Substitutions in a nanobody modelled against a GIY-YIG nuclease family protein

The starting design was a 125-residue nanobody set against a GIY-YIG nuclease family protein from Bacteroidota, possibly a single domain of it. All structures and outcomes described here came from computation, and no affinity was measured.

Target sequence: MEYKVYILWSALLEKYYVGSTQNLEDRFYRHNAGHEKFTSTGKPWVLVWNAVFRTRAEAVQLENKIKKRGIRRYLQDNGISFGK

Starting nanobody sequence: QVQLQESGGGLVQAGGSLRLSCAASGRTSSIQMMGWFRKAPGKEREFVAAIDYSNGRIYYADSVKGRFAFSRDNAKNTVYLQMNSLKPEDTAVYYCVAYATRTSTRRAFVVERYWGQGTQVTVSS

Backbone model:
Amino acid sequence: MEYKVYILWSALLEKYYVGSTQNLEDRFYRHNAGHEKFTSTGKPWVLVWNAVFRTRAEAVQLENKIKKRGIRRYLQDNGISFGK
Amino acid sequence: QVQLQESGGGLVQAGGSLRLSCAASGRTSSIQMMGWFRKAPGKEREFVAAIDYSNGRIYYADSVKGRFAFSRDNAKNTVYLQMNSLKPEDTAVYYCVAYATRTSTRRAFVVERYWGQGTQVTVSS
């Protein structure tokens, strides 16, 4: 089983979102279809980064670390910049 | 990895129309989304429209819905923005943007954003 941590960028709002899932393709589709309440107003979303883990605990831990550090800053640590 | 070239800007009277084009070259098979942003003097850059390449869905900013129409020619790796019922507040430099996949060495998936040079649209009253 694979658990993925992923980061989205809203082209409309110019804001990031981070989450985790076992099925990234389905979850990403749902974000852009407006089926996810917290992200429905920010369509369209671009999937800008992801990483794979063997356990849910590892994925959730990274997701929380990214939220605490700040998504933009975390991406800069990894050589990615989409913001202003 | 991806190069973008805009064209079709110009001067037009309010109520008129223009059609912008953006041709993509380079690693075009890696493109996930293409779109348009605009920047007017004294204002923040703003989203105008985009197409999701995976499903063909098109998204518009509220300020342009019903007036602008986005289209794509897959054979030419080109997207278009048909701008109708133009208003003075549409005056801006319009930038094409592409979001394209870059392979990561840790099996992580990364996307890069590429900008065109911009094309000026001026709408006179």

Residues are numbered sequentially along each chain, not by an antibody scheme. The nanobody's CDR3 lay along a target strand, where its Phe109 and Val111 packed on Leu47, and Val111 made a backbone hydrogen bond with Val48. Nearby, the nanobody's Tyr99 covered the target's Trp9, Val46 and Phe82. Met33 of CDR1, Tyr59 of CDR2 and framework Phe47 gathered around the target's Pro44, while framework Arg45 formed a salt bridge with its Glu14. Each mutant was made from, and compared with, the best design so far, called the parent.

Arg57Trp, in CDR2, was predicted to stabilize the complex. Arginine had only grazed Tyr29, Asn32 and Ala33 on a target helix, whereas tryptophan packed against them, and the nanobody's Asp52 gained a hydrogen bond to Asn32. A broad, rigid ring probably covered this patch better than a flexible charged chain. The mutant became the parent.

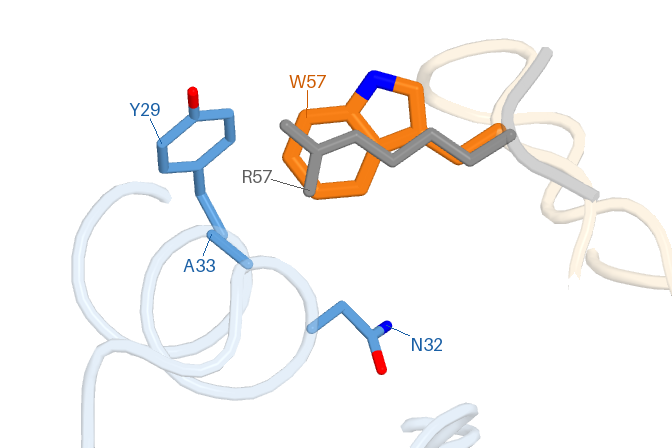
Arg57Trp beside the target's Tyr29, Asn32 and Ala33, with the old side chain gray, the new one orange and target residues blue. Throughout, dashed lines are the polar contacts of just the one model drawn; the description keeps to bonds found in a majority of the models.

With Trp57Ser, the modelled interaction got weaker. Serine made no lasting contact with the target, presumably being too short to reach the helix, and the nanobody's Asp52 and Tyr59 lost their hydrogen bonds to Asn32. Tryptophan was retained.

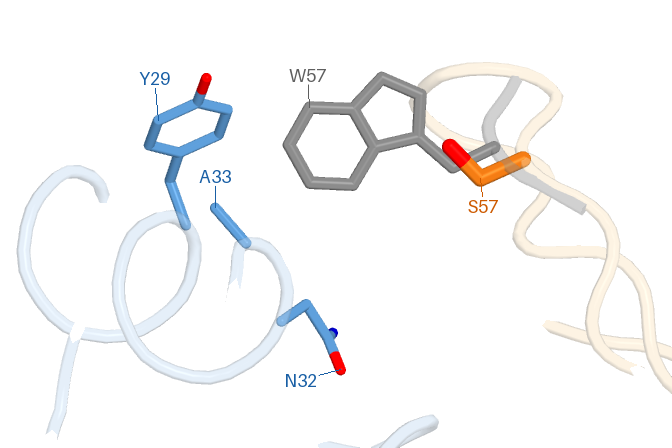
Trp57Ser with the target's Tyr29, Asn32 and Ala33.

The Asp52Gln mutant, also altered in CDR2, was expected to be a stronger binder. Aspartate had hydrogen-bonded to the target's Asn32; the longer, neutral glutamine instead packed on Phe28 and bonded to the backbone of Trp45. The nanobody's Gln32, in CDR1, also settled against the target's Val46 and Leu47. Glutamine seemed to have the reach to link the helix and the adjoining strand, and it was carried forward.

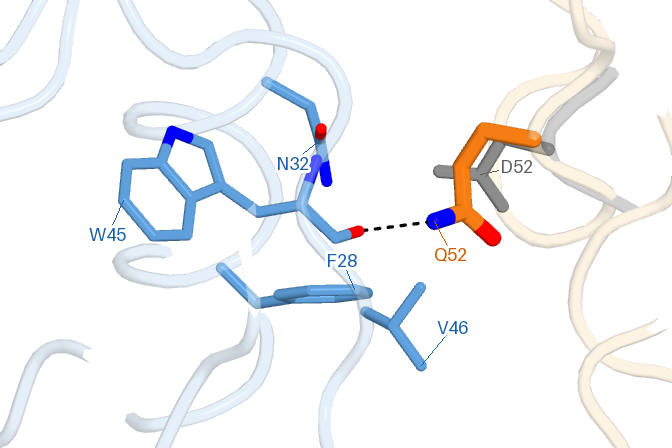
Asp52Gln with the target's Phe28, Asn32, Trp45 and Val46.

Gln52Arg was predicted to destabilize the complex. Arginine kept the contacts with the target's Phe28 and Trp45 and even added a hydrogen bond to Asn32. However, the nanobody's Gln32 lost its packing on Val46 and Leu47 and its bond to the Leu47 backbone. The larger, charged residue may have cost its neighbour more than it gained itself, and the parent stayed unchanged.

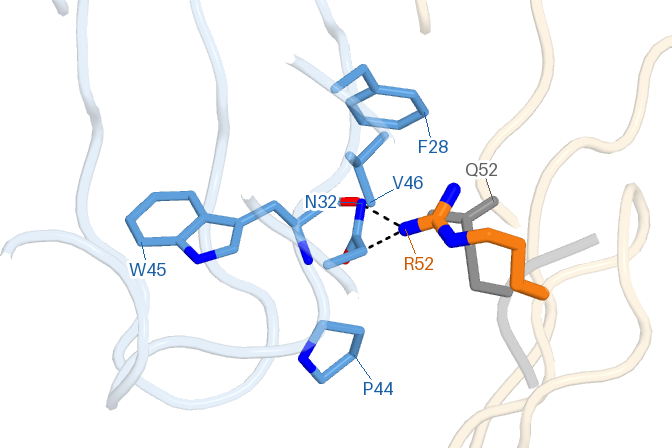
Gln52Arg with the target's Phe28, Asn32, Pro44, Trp45 and Val46.

Val111Ile, in CDR3, made the modelled interaction much weaker. Isoleucine packed on the target's Val48 and Phe82, as valine did in the parent, but the nanobody's Gln32 again lost its hold on Val46 and Leu47. This suggested a tight site with little room for an extra methyl group. The substitution was discarded.

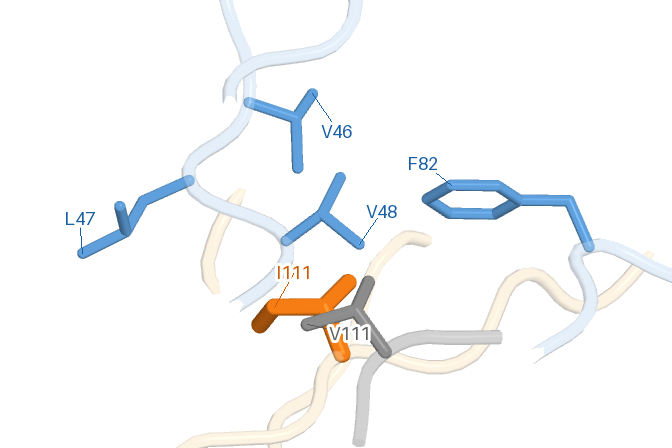
Val111Ile with the target's Val46, Leu47, Val48 and Phe82.

The CDR3 double mutant Tyr99Asn and Arg107Gly was expected to be a far weaker binder. It could not be placed reliably on the target, so its contacts were unknown. Tyr99 had covered the target's hydrophobic Trp9, Val46 and Phe82, while Arg107 had made no consistent contact. Loss of the ring was a plausible cause, but glycine could also have loosened the loop, and the effects were not separated. Neither substitution was kept.

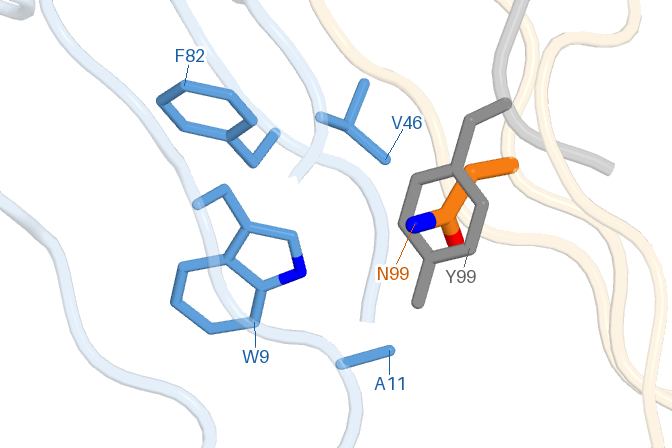
Tyr99Asn with the target's Trp9, Ala11, Val46 and Phe82.

Trp57Tyr left the predicted stability about the same. Tyrosine packed on the target's Tyr29 and Ala33 and hydrogen-bonded to Tyr29, though it gave up the packing on Asn32. The nanobody's Ser54 and Asn55 also came against the helix. Another aromatic ring apparently served as well, and the parent kept tryptophan.

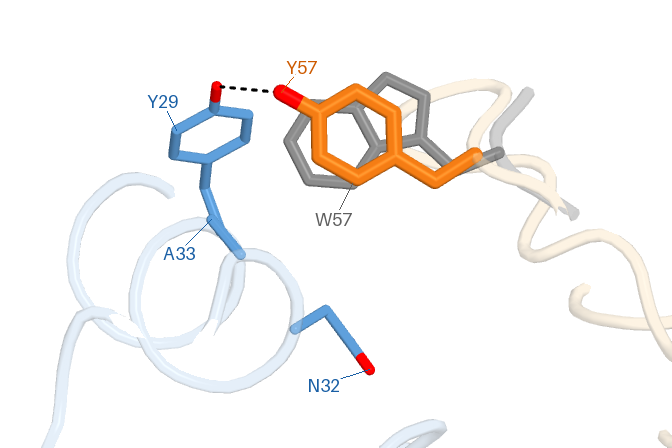
Trp57Tyr with the target's Tyr29, Asn32 and Ala33.

Arg107Phe had little effect on the modelled interaction. Arginine had formed no persistent contact, and phenylalanine merely brushed the target's Asn50 and Ala51, while the nanobody's Arg113 picked up Gly83. The ring seemed to find little surface to cover and was not adopted.

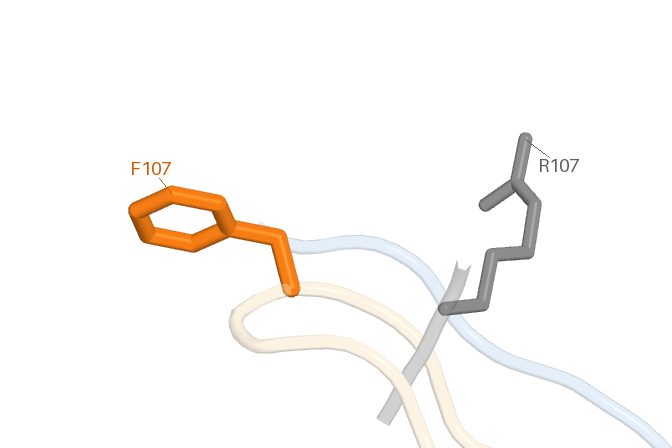
Arg107Phe, with the old nanobody laid onto the new pose and no target residue close enough to draw.

Together, Phe109Ser and Val111Thr in CDR3 were predicted to stabilize the complex. Phenylalanine had packed on the target's Leu47; serine instead hydrogen-bonded to Asn50, both backbone to backbone and through a further bond. Threonine, close to valine in size, still packed on Val48, paired with its backbone and bonded to the backbone of Leu47, though the Phe82 contact lapsed. The nanobody's Ala108 met Ala51, and its Ser54 and Asn55 met the helix, while its Arg113 lost a salt bridge to Glu14. Closer pairing with the target strand probably explained the gain, but neither substitution could be credited alone. This mutant became the parent.

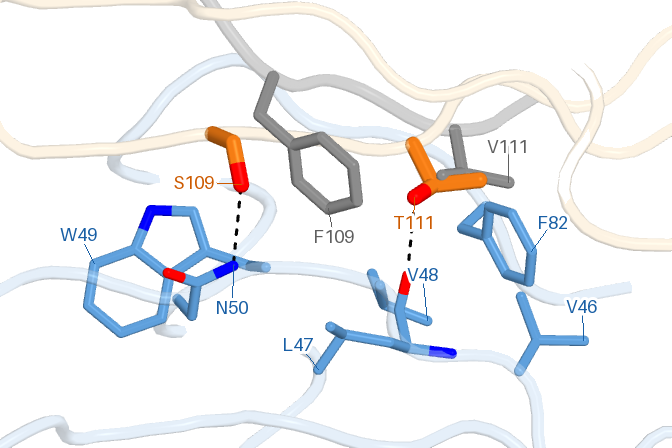
Phe109Ser and Val111Thr with the target's Val46, Leu47, Val48, Trp49, Asn50 and Phe82.

Arg113Trp, further along CDR3, was predicted to destabilize the complex severely. Arginine had packed on the target's Phe82 and hydrogen-bonded to its backbone, whereas the mutant yielded no dependable binding position. A bulky, rigid ring may have been unable to do both jobs. Arginine stayed.

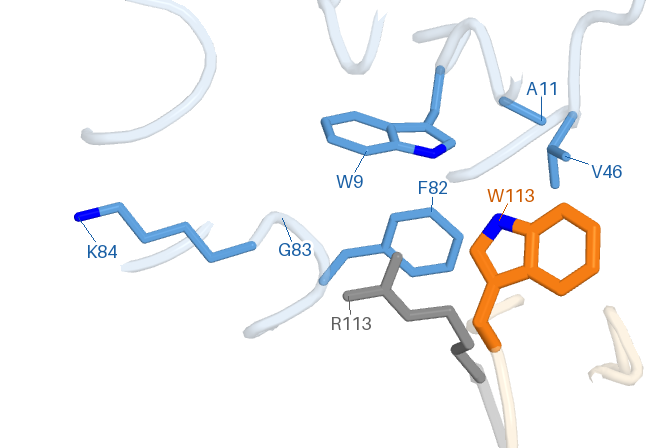
Arg113Trp, laid onto the parent's pose, with the target's Trp9, Ala11, Val46, Phe82, Gly83 and Lys84.

The Arg107Lys mutant was expected to bind about as well as the parent. By now the nanobody's Arg107 paired with the backbone of the target's Val52, with its charge near the like charge of Arg54. Lysine preserved the pairing without that close approach, yet brought no clear benefit and was not kept. The backbone seemed to matter more here than the side chain.

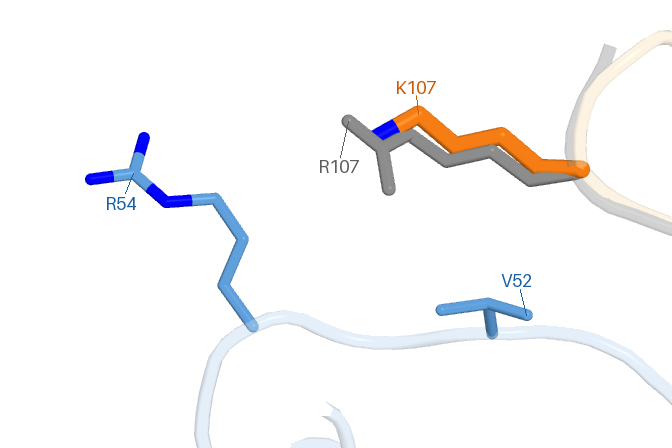
Arg107Lys with the target's Val52 and Arg54.

After Trp57Phe, the modelled interaction was essentially unchanged. Phenylalanine gave up the target's Asn32 but still packed on Tyr29 and Ala33, suggesting that a flat ring sufficed even without a hydrogen-bonding group. Tryptophan remained in the parent.

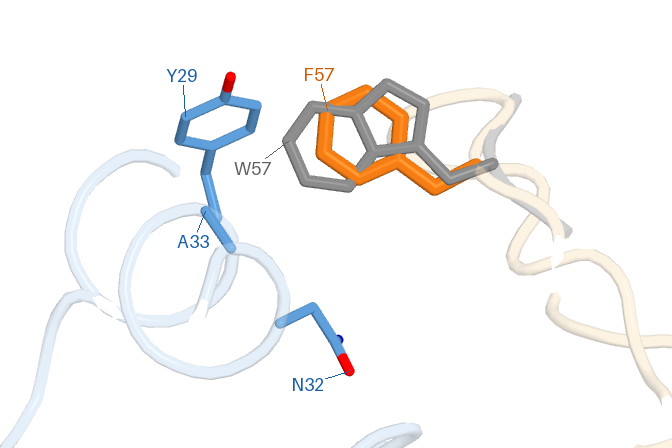
Trp57Phe with the target's Tyr29, Asn32 and Ala33.

Ser29Asp, in CDR1, was predicted to be roughly neutral. Neither residue made sustained contact with the target, so the new charge probably faced solvent. It was not carried forward.

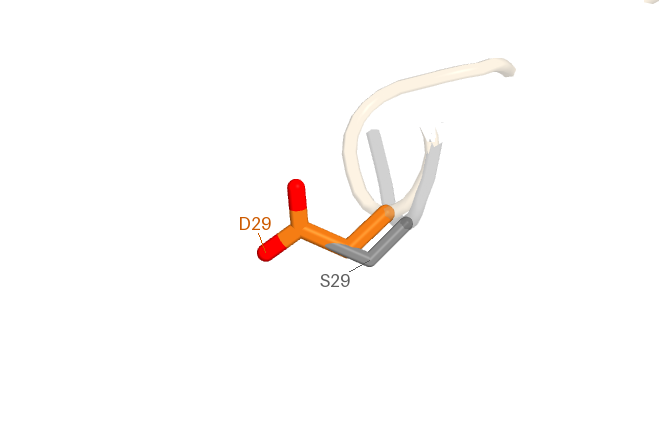
Ser29Asp, with no target residue close enough to draw.

Met33Gln, also in CDR1, scarcely altered the predicted stability. Methionine had packed on the target's Pro44 and Val46; glutamine kept Pro44 and exchanged Val46 for a hydrogen bond to the Trp45 backbone. That bond may have offset losses elsewhere, which included the salt bridge from the nanobody's Arg45 to Glu14. Methionine was retained.

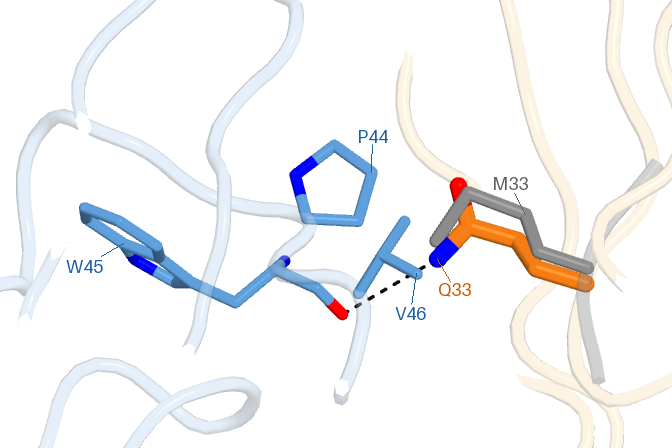
Met33Gln with the target's Pro44, Trp45 and Val46.

Combining Tyr59Ile in CDR2 with Glu112Arg in CDR3 gave a mutant expected to be a much weaker binder. Tyrosine had packed on the target's Lys43 and Pro44 and bonded to the Asn32 backbone, but isoleucine kept only Pro44. Arg112 bonded to the backbone of the target's Gly79, where glutamate had only skimmed Phe82. The nanobody's Gln52 shifted from Phe28 to Asn32, and its Ser54 and Asn55 left the helix. Disturbance of CDR2 was a likely contributor, although the charge reversal could have shared the blame. Both substitutions were dropped.

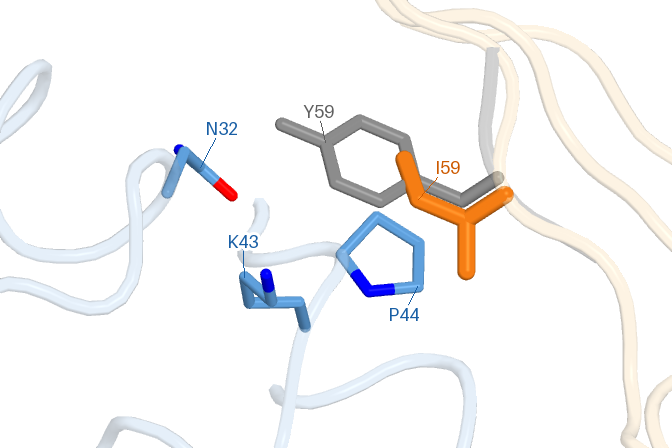
Tyr59Ile with the target's Asn32, Lys43 and Pro44.

Tyr59Gln weakened the modelled interaction. Glutamine still packed on the target's Lys43 and Pro44 but lacked the bond to the Asn32 backbone. Although the nanobody's Gln52 gained a bond to Asn32, its Ser54 and Asn55 again lost the helix. Tyrosine's long, rigid reach to a backbone partner therefore appeared to help position CDR2, and it stayed.

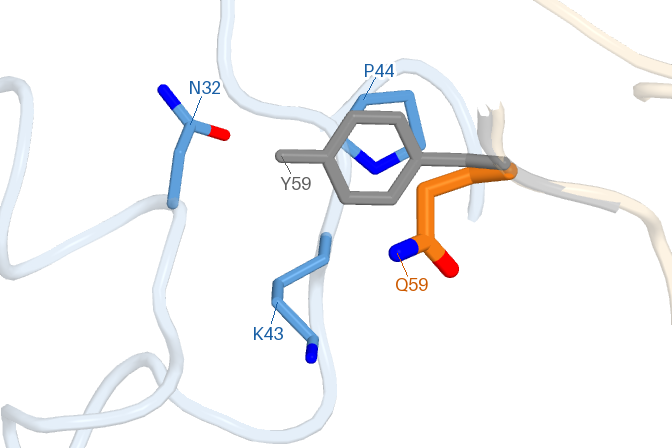
Tyr59Gln with the target's Asn32, Lys43 and Pro44.

Val110Trp, in CDR3, was predicted to leave the complex about as stable as before. Tryptophan kept valine's contact with the target's Ile80 and added Trp49. The contacts did not explain why this extra packing brought no gain, and valine was kept.

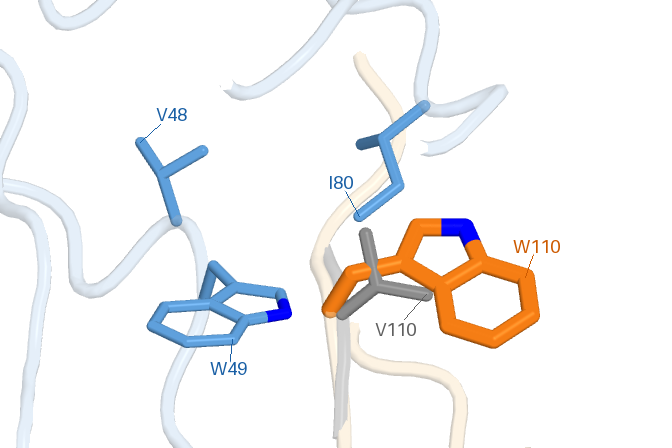
Val110Trp with the target's Val48, Trp49 and Ile80.

The best design overall carried Asp52Gln, Arg57Trp, Phe109Ser and Val111Thr. It was expected to be a far stronger binder than the starting nanobody, and its interface was modelled with confidence.

Final nanobody sequence: QVQLQESGGGLVQAGGSLRLSCAASGRTSSIQMMGWFRKAPGKEREFVAAIQYSNGWIYYADSVKGRFAFSRDNAKNTVYLQMNSLKPEDTAVYYCVAYATRTSTRRASVTERYWGQGTQVTVSS

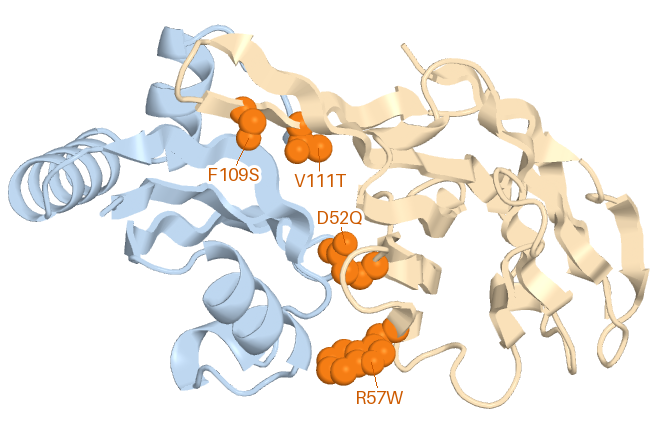
The whole final complex, with the target pale blue, the nanobody pale orange and the side chains that differ from the start as orange spheres.

The predictions favored a nanobody that gripped both the target's helix and its strand from Trp45 to Val52. On the helix side, they favored an aromatic ring at nanobody position 57 over the target's Tyr29 and Ala33, tyrosine at 59 reaching the Asn32 backbone, and glutamine at 52 linking Phe28 to Trp45. Along the strand, they favored the small, hydrogen-bonding pair Ser109 and Thr111, with the nanobody's Gln32 resting on Val46 and Leu47. Around the target's Phe82, they supported keeping Arg113 and, less certainly, Tyr99. Nanobody positions 29, 33, 107 and 110 tolerated the single substitutions tried. The choices to avoid were serine or arginine at 57, aspartate or arginine at 52, loss of tyrosine at 59, and added bulk at 111 or 113.